# Mutating a minibinder against phosphoglycolate phosphatase

The target is phosphoglycolate phosphatase from Ignavibacteriota.

Target sequence: MIKHIIWDWNGTLFNDVEMSVSVMNSILKERKLPIMTVEYYRSIFTFPVVDYYKKLNLNFKEEPFEIVGKIFIDRYEERKGESSLHKNVNSLLNELKENSIQQSILSAYSQVTLEKILVYHNIHSYFSNVVGLSHIYADSKIENGKKLISKLDHNKDEILFIGDTVHDFEVAEELGIKSILFAKGHQSEETLRRTGVPVINEITEMKNYLEI

Starting binder: SDEELKKDMSFDFIMFMRYLHNRAKEIKASGDKEAFKEWKDLVRKLAKGMGQEEWEELLDILDEMEEELNAQ

All structures and effects on binding here are computed, and none has been tested by experiment.

## Phenylalanine 16 to lysine

Problem: In the binder's helix 2, Phe16 rests against target Glu66, Lys70 and Ile73. What is a lysine here likely to do to binding?

Solution: Likely diminish it greatly, so the starting design remains the incumbent. The variant cannot be placed reliably on the target. The ring probably supplies essential nonpolar packing, while lysine brings a positive charge toward target Lys70.

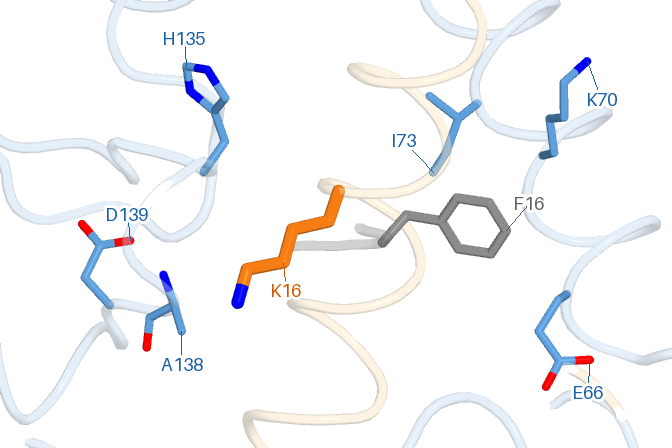
Phenylalanine 16 (gray) to lysine (orange), with target residues in blue, including Glu66, Lys70 and Ile73. The close-ups each come from a single predicted structure, whose polar contacts are dashed; the text counts only contacts that most of the models share.

## Tryptophan 39 to lysine

Problem: Binder Trp39, in helix 3, touches target Glu66. Does lysine leave predicted binding better or worse than the incumbent's?

Solution: Worse, and the incumbent stays. The lysine forms a salt bridge with target Glu66, but binder Tyr19 loses its hydrogen bond to that residue. The charge pair apparently cannot replace this bond and the broad ring.

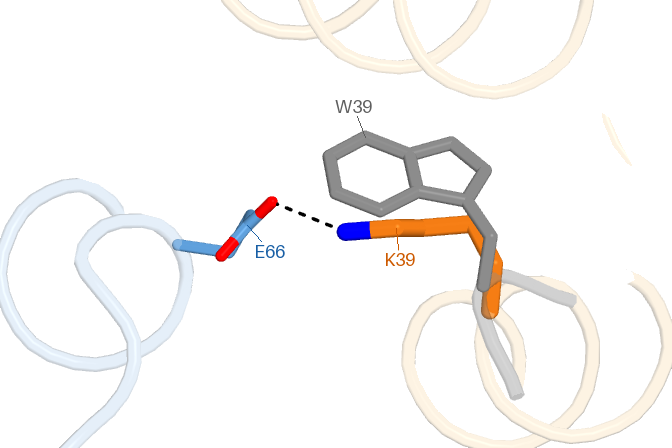
Tryptophan 39 to lysine, with target Glu66.

## Methionine 50 to glutamate

Problem: Met50, in a binder loop, lies against target Glu77. How does glutamate affect the computed favourability of binding?

Solution: It drops sharply, and the mutation is discarded. Glu50 makes a salt bridge with target Lys70 but sits near target Asp74, which may repel it. Binder Lys48 also loses its backbone hydrogen bond to Lys70.

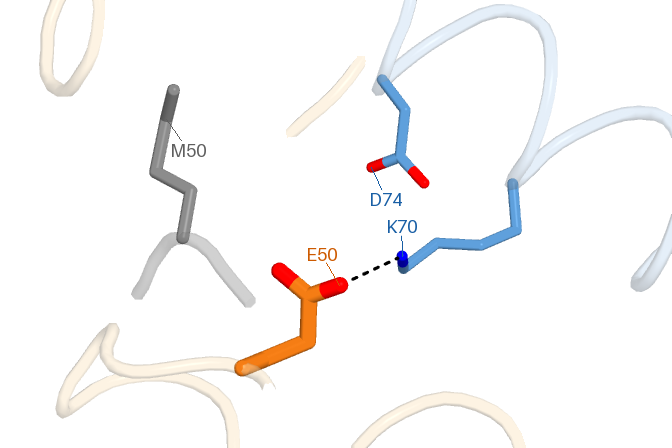
Methionine 50 to glutamate, with target Lys70 and Asp74 and the old binder overlaid on the new pose.

## Methionine 50 to serine

Problem: Is predicted binding preserved when the same methionine, beside target Glu77, becomes serine?

Solution: No, it is reduced, so Met50 stays. Serine hydrogen-bonds to target Lys70, and binder Lys48 again loses its bond there. Both polar replacements seem to trade useful packing for a less helpful link to Lys70.

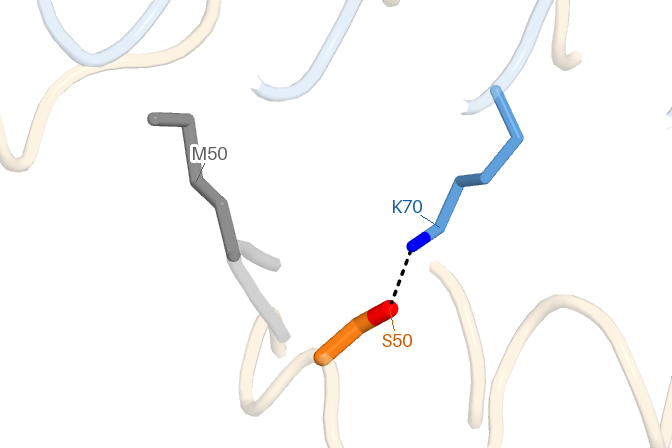
Methionine 50 to serine, with target Lys70 and the old binder overlaid on the new pose.

## Aspartate 12 to proline

Problem: Binder Asp12, early in helix 2, touches target Tyr109 and Ser110, hydrogen-bonds to the latter's backbone and lies near target Glu77. What is proline likely to do to binding?

Solution: Likely enhance it, and this design becomes the incumbent. Pro12 settles against target Tyr76, while binder Leu5, Lys6 and Phe13 gain contacts with target Lys116, Lys80 and Glu77, respectively. Removing a negative charge near Glu77 plausibly helps, and proline is generally tolerated in a helix's first turn.

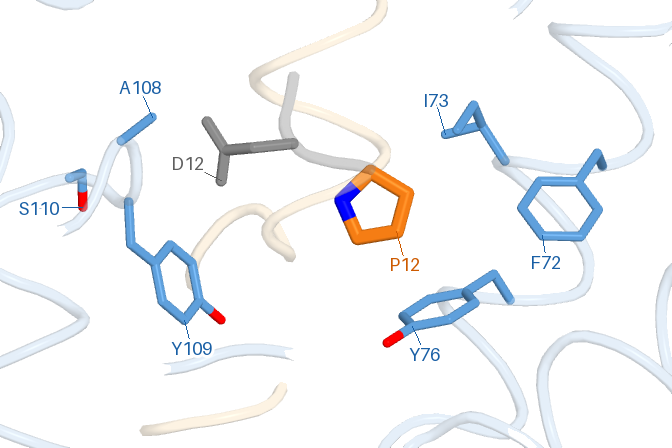
Aspartate 12 to proline, with target residues including Tyr76, Tyr109 and Ser110.

## Histidine 21 to methionine

Problem: Binder His21, in helix 2, meets target Tyr137. Is the design expected to bind better or worse with methionine?

Solution: Worse, so His21 stays. Methionine still reaches Tyr137, but binder Phe13 and Met50 lose contact with target Glu77. A flat ring may suit the tyrosine better than a flexible chain does.

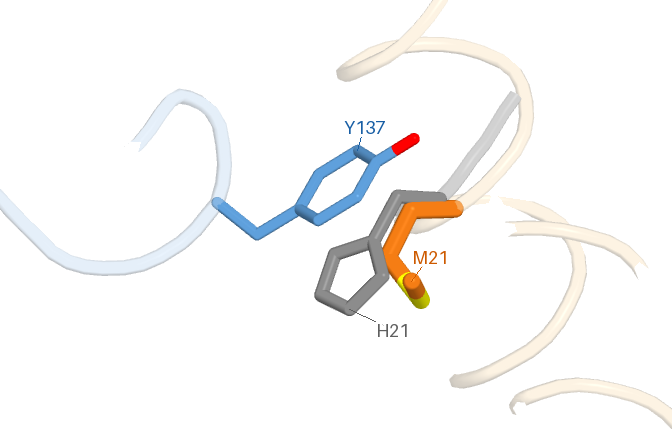
Histidine 21 to methionine, with target Tyr137.

## Methionine 15 to arginine

Problem: Binder Met15, in helix 2, only grazes target Ala108. How does arginine affect the modelled favourability of binding?

Solution: It goes down, and the incumbent holds. Arginine reaches target Phe47, but the backbones of binder Lys6 and Leu46 lose their hydrogen bonds to target Lys80 and Lys70. Accommodating the long, charged side chain may shift the binder.

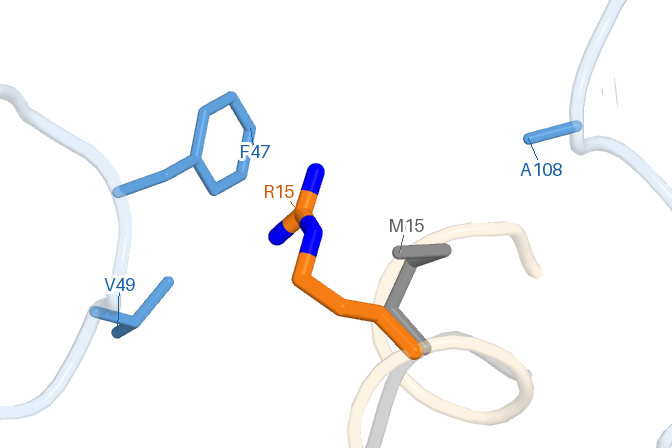
Methionine 15 to arginine, with target Phe47, Val49 and Ala108.

## Leucine 5 to alanine

Problem: Binder Leu5, in helix 1, nestles against target Lys116, Ile117 and Tyr120, and its backbone hydrogen-bonds to target Lys80. Does alanine preserve predicted binding?

Solution: No, it is reduced, so Leu5 stays. Alanine merely brushes Lys80, and binder Asp2 loses its hydrogen bond to Tyr120. A methyl group seems too small to cover this patch.

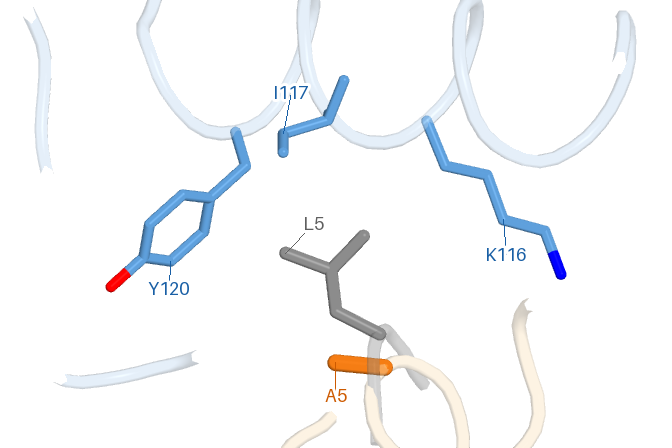
Leucine 5 to alanine, with target Lys116, Ile117 and Tyr120.

## Leucine 46 to tyrosine

Problem: Binder Leu46, in helix 3, contacts target Glu66, Ile67 and Lys70, with a backbone hydrogen bond to the last. What is tyrosine likely to do to binding?

Solution: Likely diminish it severely, and the incumbent stands. Of those partners, tyrosine keeps only Ile67. The long, rigid ring probably cannot fit where leucine does.

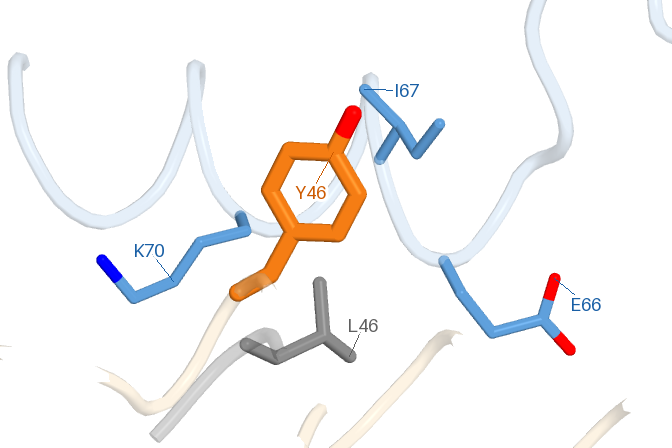
Leucine 46 to tyrosine, with target Glu66, Ile67 and Lys70.

## Arginine 18 to valine

Problem: Binder Arg18, in helix 2, lies along target Leu133 and Ile136 and hydrogen-bonds to the target backbone at Ile136 and Asp139. Does valine leave predicted binding better or worse?

Solution: Worse, so Arg18 remains. Valine touches only Ile136. Its shorter reach, the lost hydrogen bonds or both may be responsible.

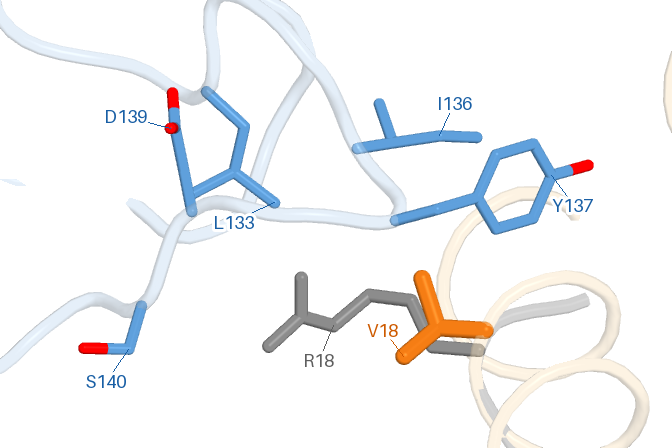
Arginine 18 to valine, with target residues including Leu133, Ile136 and Asp139.

## Aspartate 8 to methionine

Problem: Asp8, in a binder loop, touches target Thr113, forms a salt bridge with target Lys116 and hydrogen-bonds through its backbone to target Lys80. How does methionine affect the computed favourability of binding?

Solution: It goes up, and Met8 joins Pro12 in the incumbent. Methionine keeps the backbone bond and leans on target Lys116 and Ile117, which binder Leu5 relinquishes. Binder Met9 gains a backbone hydrogen bond to target Tyr109. Together, these changes apparently outweigh the lost salt bridge.

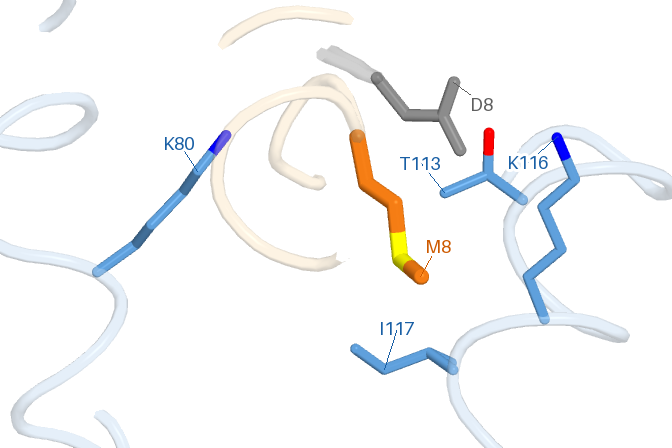
Aspartate 8 to methionine, with target Lys80, Thr113, Lys116 and Ile117.

## Histidine 21 to tyrosine

Problem: Binder His21 still sits against target Tyr137. Is predicted binding preserved with tyrosine in its place?

Solution: Yes, essentially, and the incumbent is retained. The new ring also meets Tyr137. Given methionine's result, this suggests a preference for aromatic side chains here.

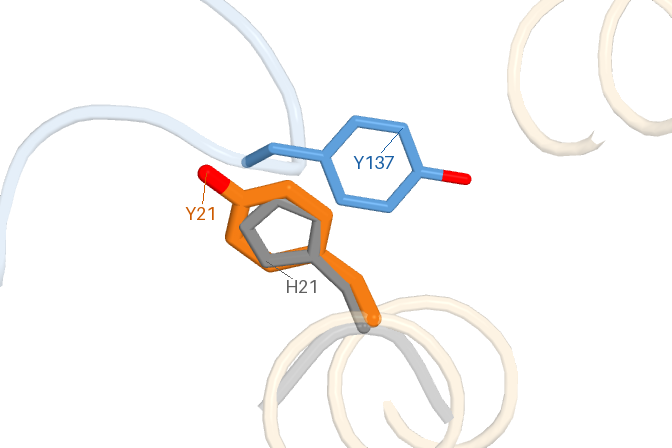
Histidine 21 to tyrosine, with target Tyr137.

## Methionine 9 to proline

Problem: Met9, in a binder loop, hydrogen-bonds through its backbone to target Tyr109. What is proline likely to do to binding?

Solution: Likely nothing, so Met9 stays. Proline keeps that bond, while contacts elsewhere come and go. The backbone seems to matter more here than the side chain.

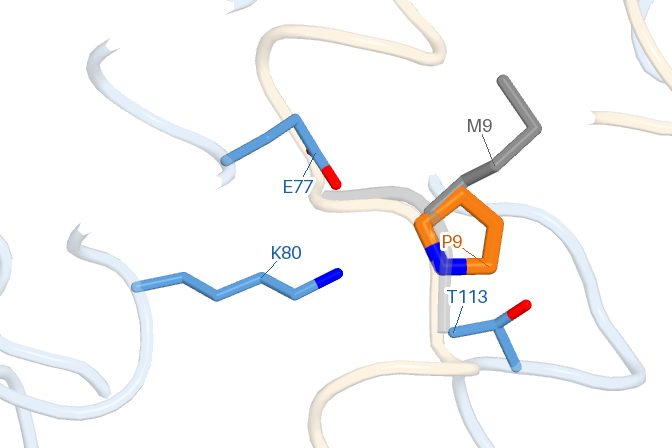
Methionine 9 to proline, with target Glu77, Lys80 and Thr113.

## Phenylalanine 16 to glycine

Problem: Binder Phe16 now covers target Glu66, Gly69, Lys70 and Ile73. Does glycine leave modelled binding better or worse?

Solution: Far worse, and the mutation is dropped. As with lysine, no dependable bound arrangement emerges, again suggesting that the ring is an anchor. Glycine may also destabilize helix 2.

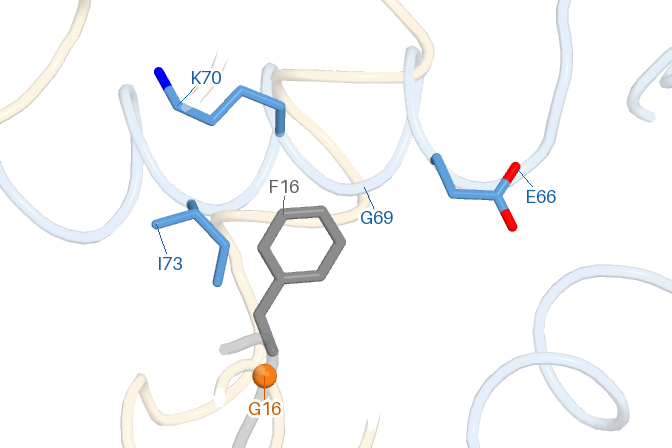
Phenylalanine 16 to glycine, overlaid on the earlier design's pose, with target Glu66, Gly69, Lys70 and Ile73.

## Glutamate 54 to glycine

Problem: Binder Glu54, in helix 4, makes only glancing contact with target Tyr137. How does glycine affect the predicted favourability of binding?

Solution: It goes down, so Glu54 stays. Glycine has no consistent target partner, and binder Lys48 and Met50 lose their links to target Lys70 and Glu77. The faint original contact hardly explains this; glycine may loosen the helix and the preceding loop.

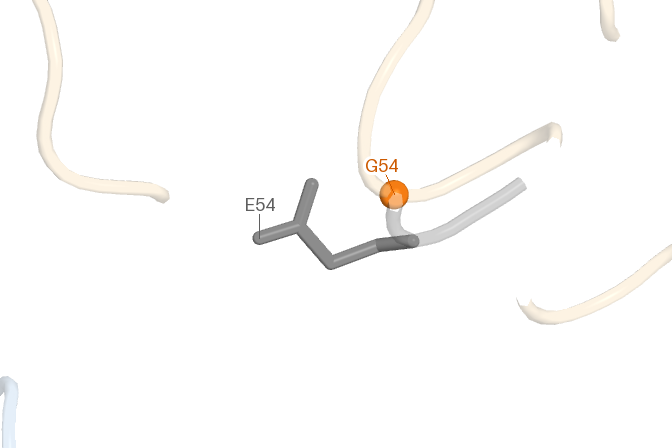
Glutamate 54 to glycine, with no target residue near enough to draw.

## Arginine 18 to isoleucine

Problem: Binder Arg18 still touches target Leu133 and Ile136, but now hydrogen-bonds only to the latter's backbone. Does isoleucine preserve predicted binding?

Solution: Yes, essentially, and the incumbent stays. Isoleucine contacts only Ile136, and binder Glu57 loses its hydrogen bond to target His135. Isoleucine may fill the space better than valine, or arginine may matter less without its bond to target Asp139. The differing incumbents leave this unresolved.

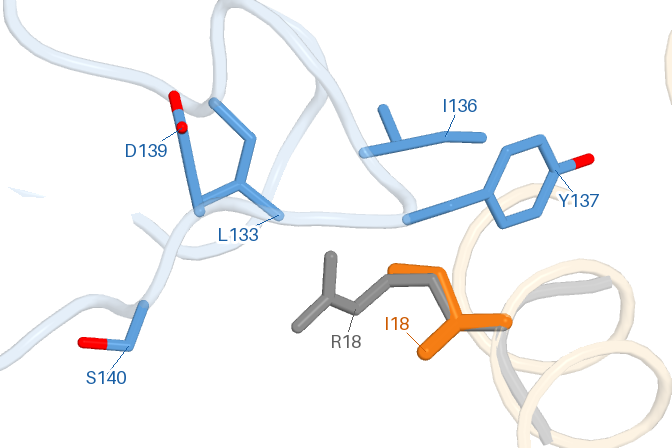
Arginine 18 to isoleucine, with target residues including Leu133, Ile136 and Asp139.

## What the target wants from a binder

The best design combines aspartate 12 to proline with aspartate 8 to methionine, and is predicted to bind far better than the start.

Final binder: SDEELKKMMSFPFIMFMRYLHNRAKEIKASGDKEAFKEWKDLVRKLAKGMGQEEWEELLDILDEMEEELNAQ

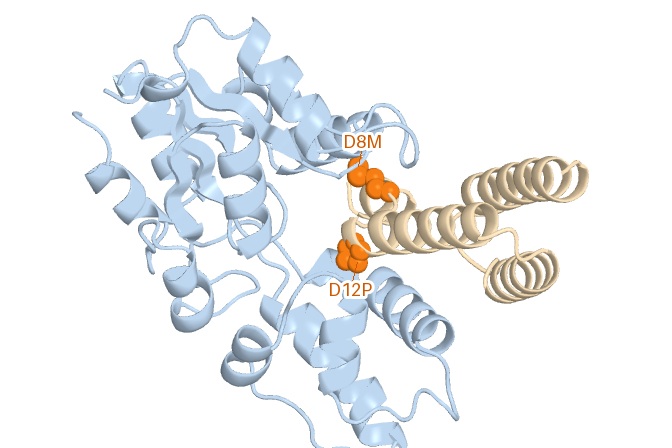
The final complex, with the target pale blue, the binder pale orange and the mutated side chains, Met8 and Pro12, as orange spheres.

The predictions favor well-fitted nonpolar side chains along the target helix from Glu66 to Glu77, despite its charges. On the binder, that means aromatic Phe16 and Trp39, compact Leu46, flexible Met50 and uncharged Pro12. They also favor sizeable nonpolar residues at binder positions 5 and 8, facing target Lys116, Ile117 and Tyr120, and a ring at position 21 against target Tyr137. Binder position 18 accepts arginine or isoleucine, though valine fares worse, and position 9 accepts methionine or proline.

They argue against removing the binder's Phe16 ring, shrinking Leu5, or placing tyrosine at 46, arginine at 15 or glycine at 54. They also discourage giving up packing for a salt bridge: at binder positions 8, 39 and 50, the nonpolar residue is predicted to bind better than the charged one.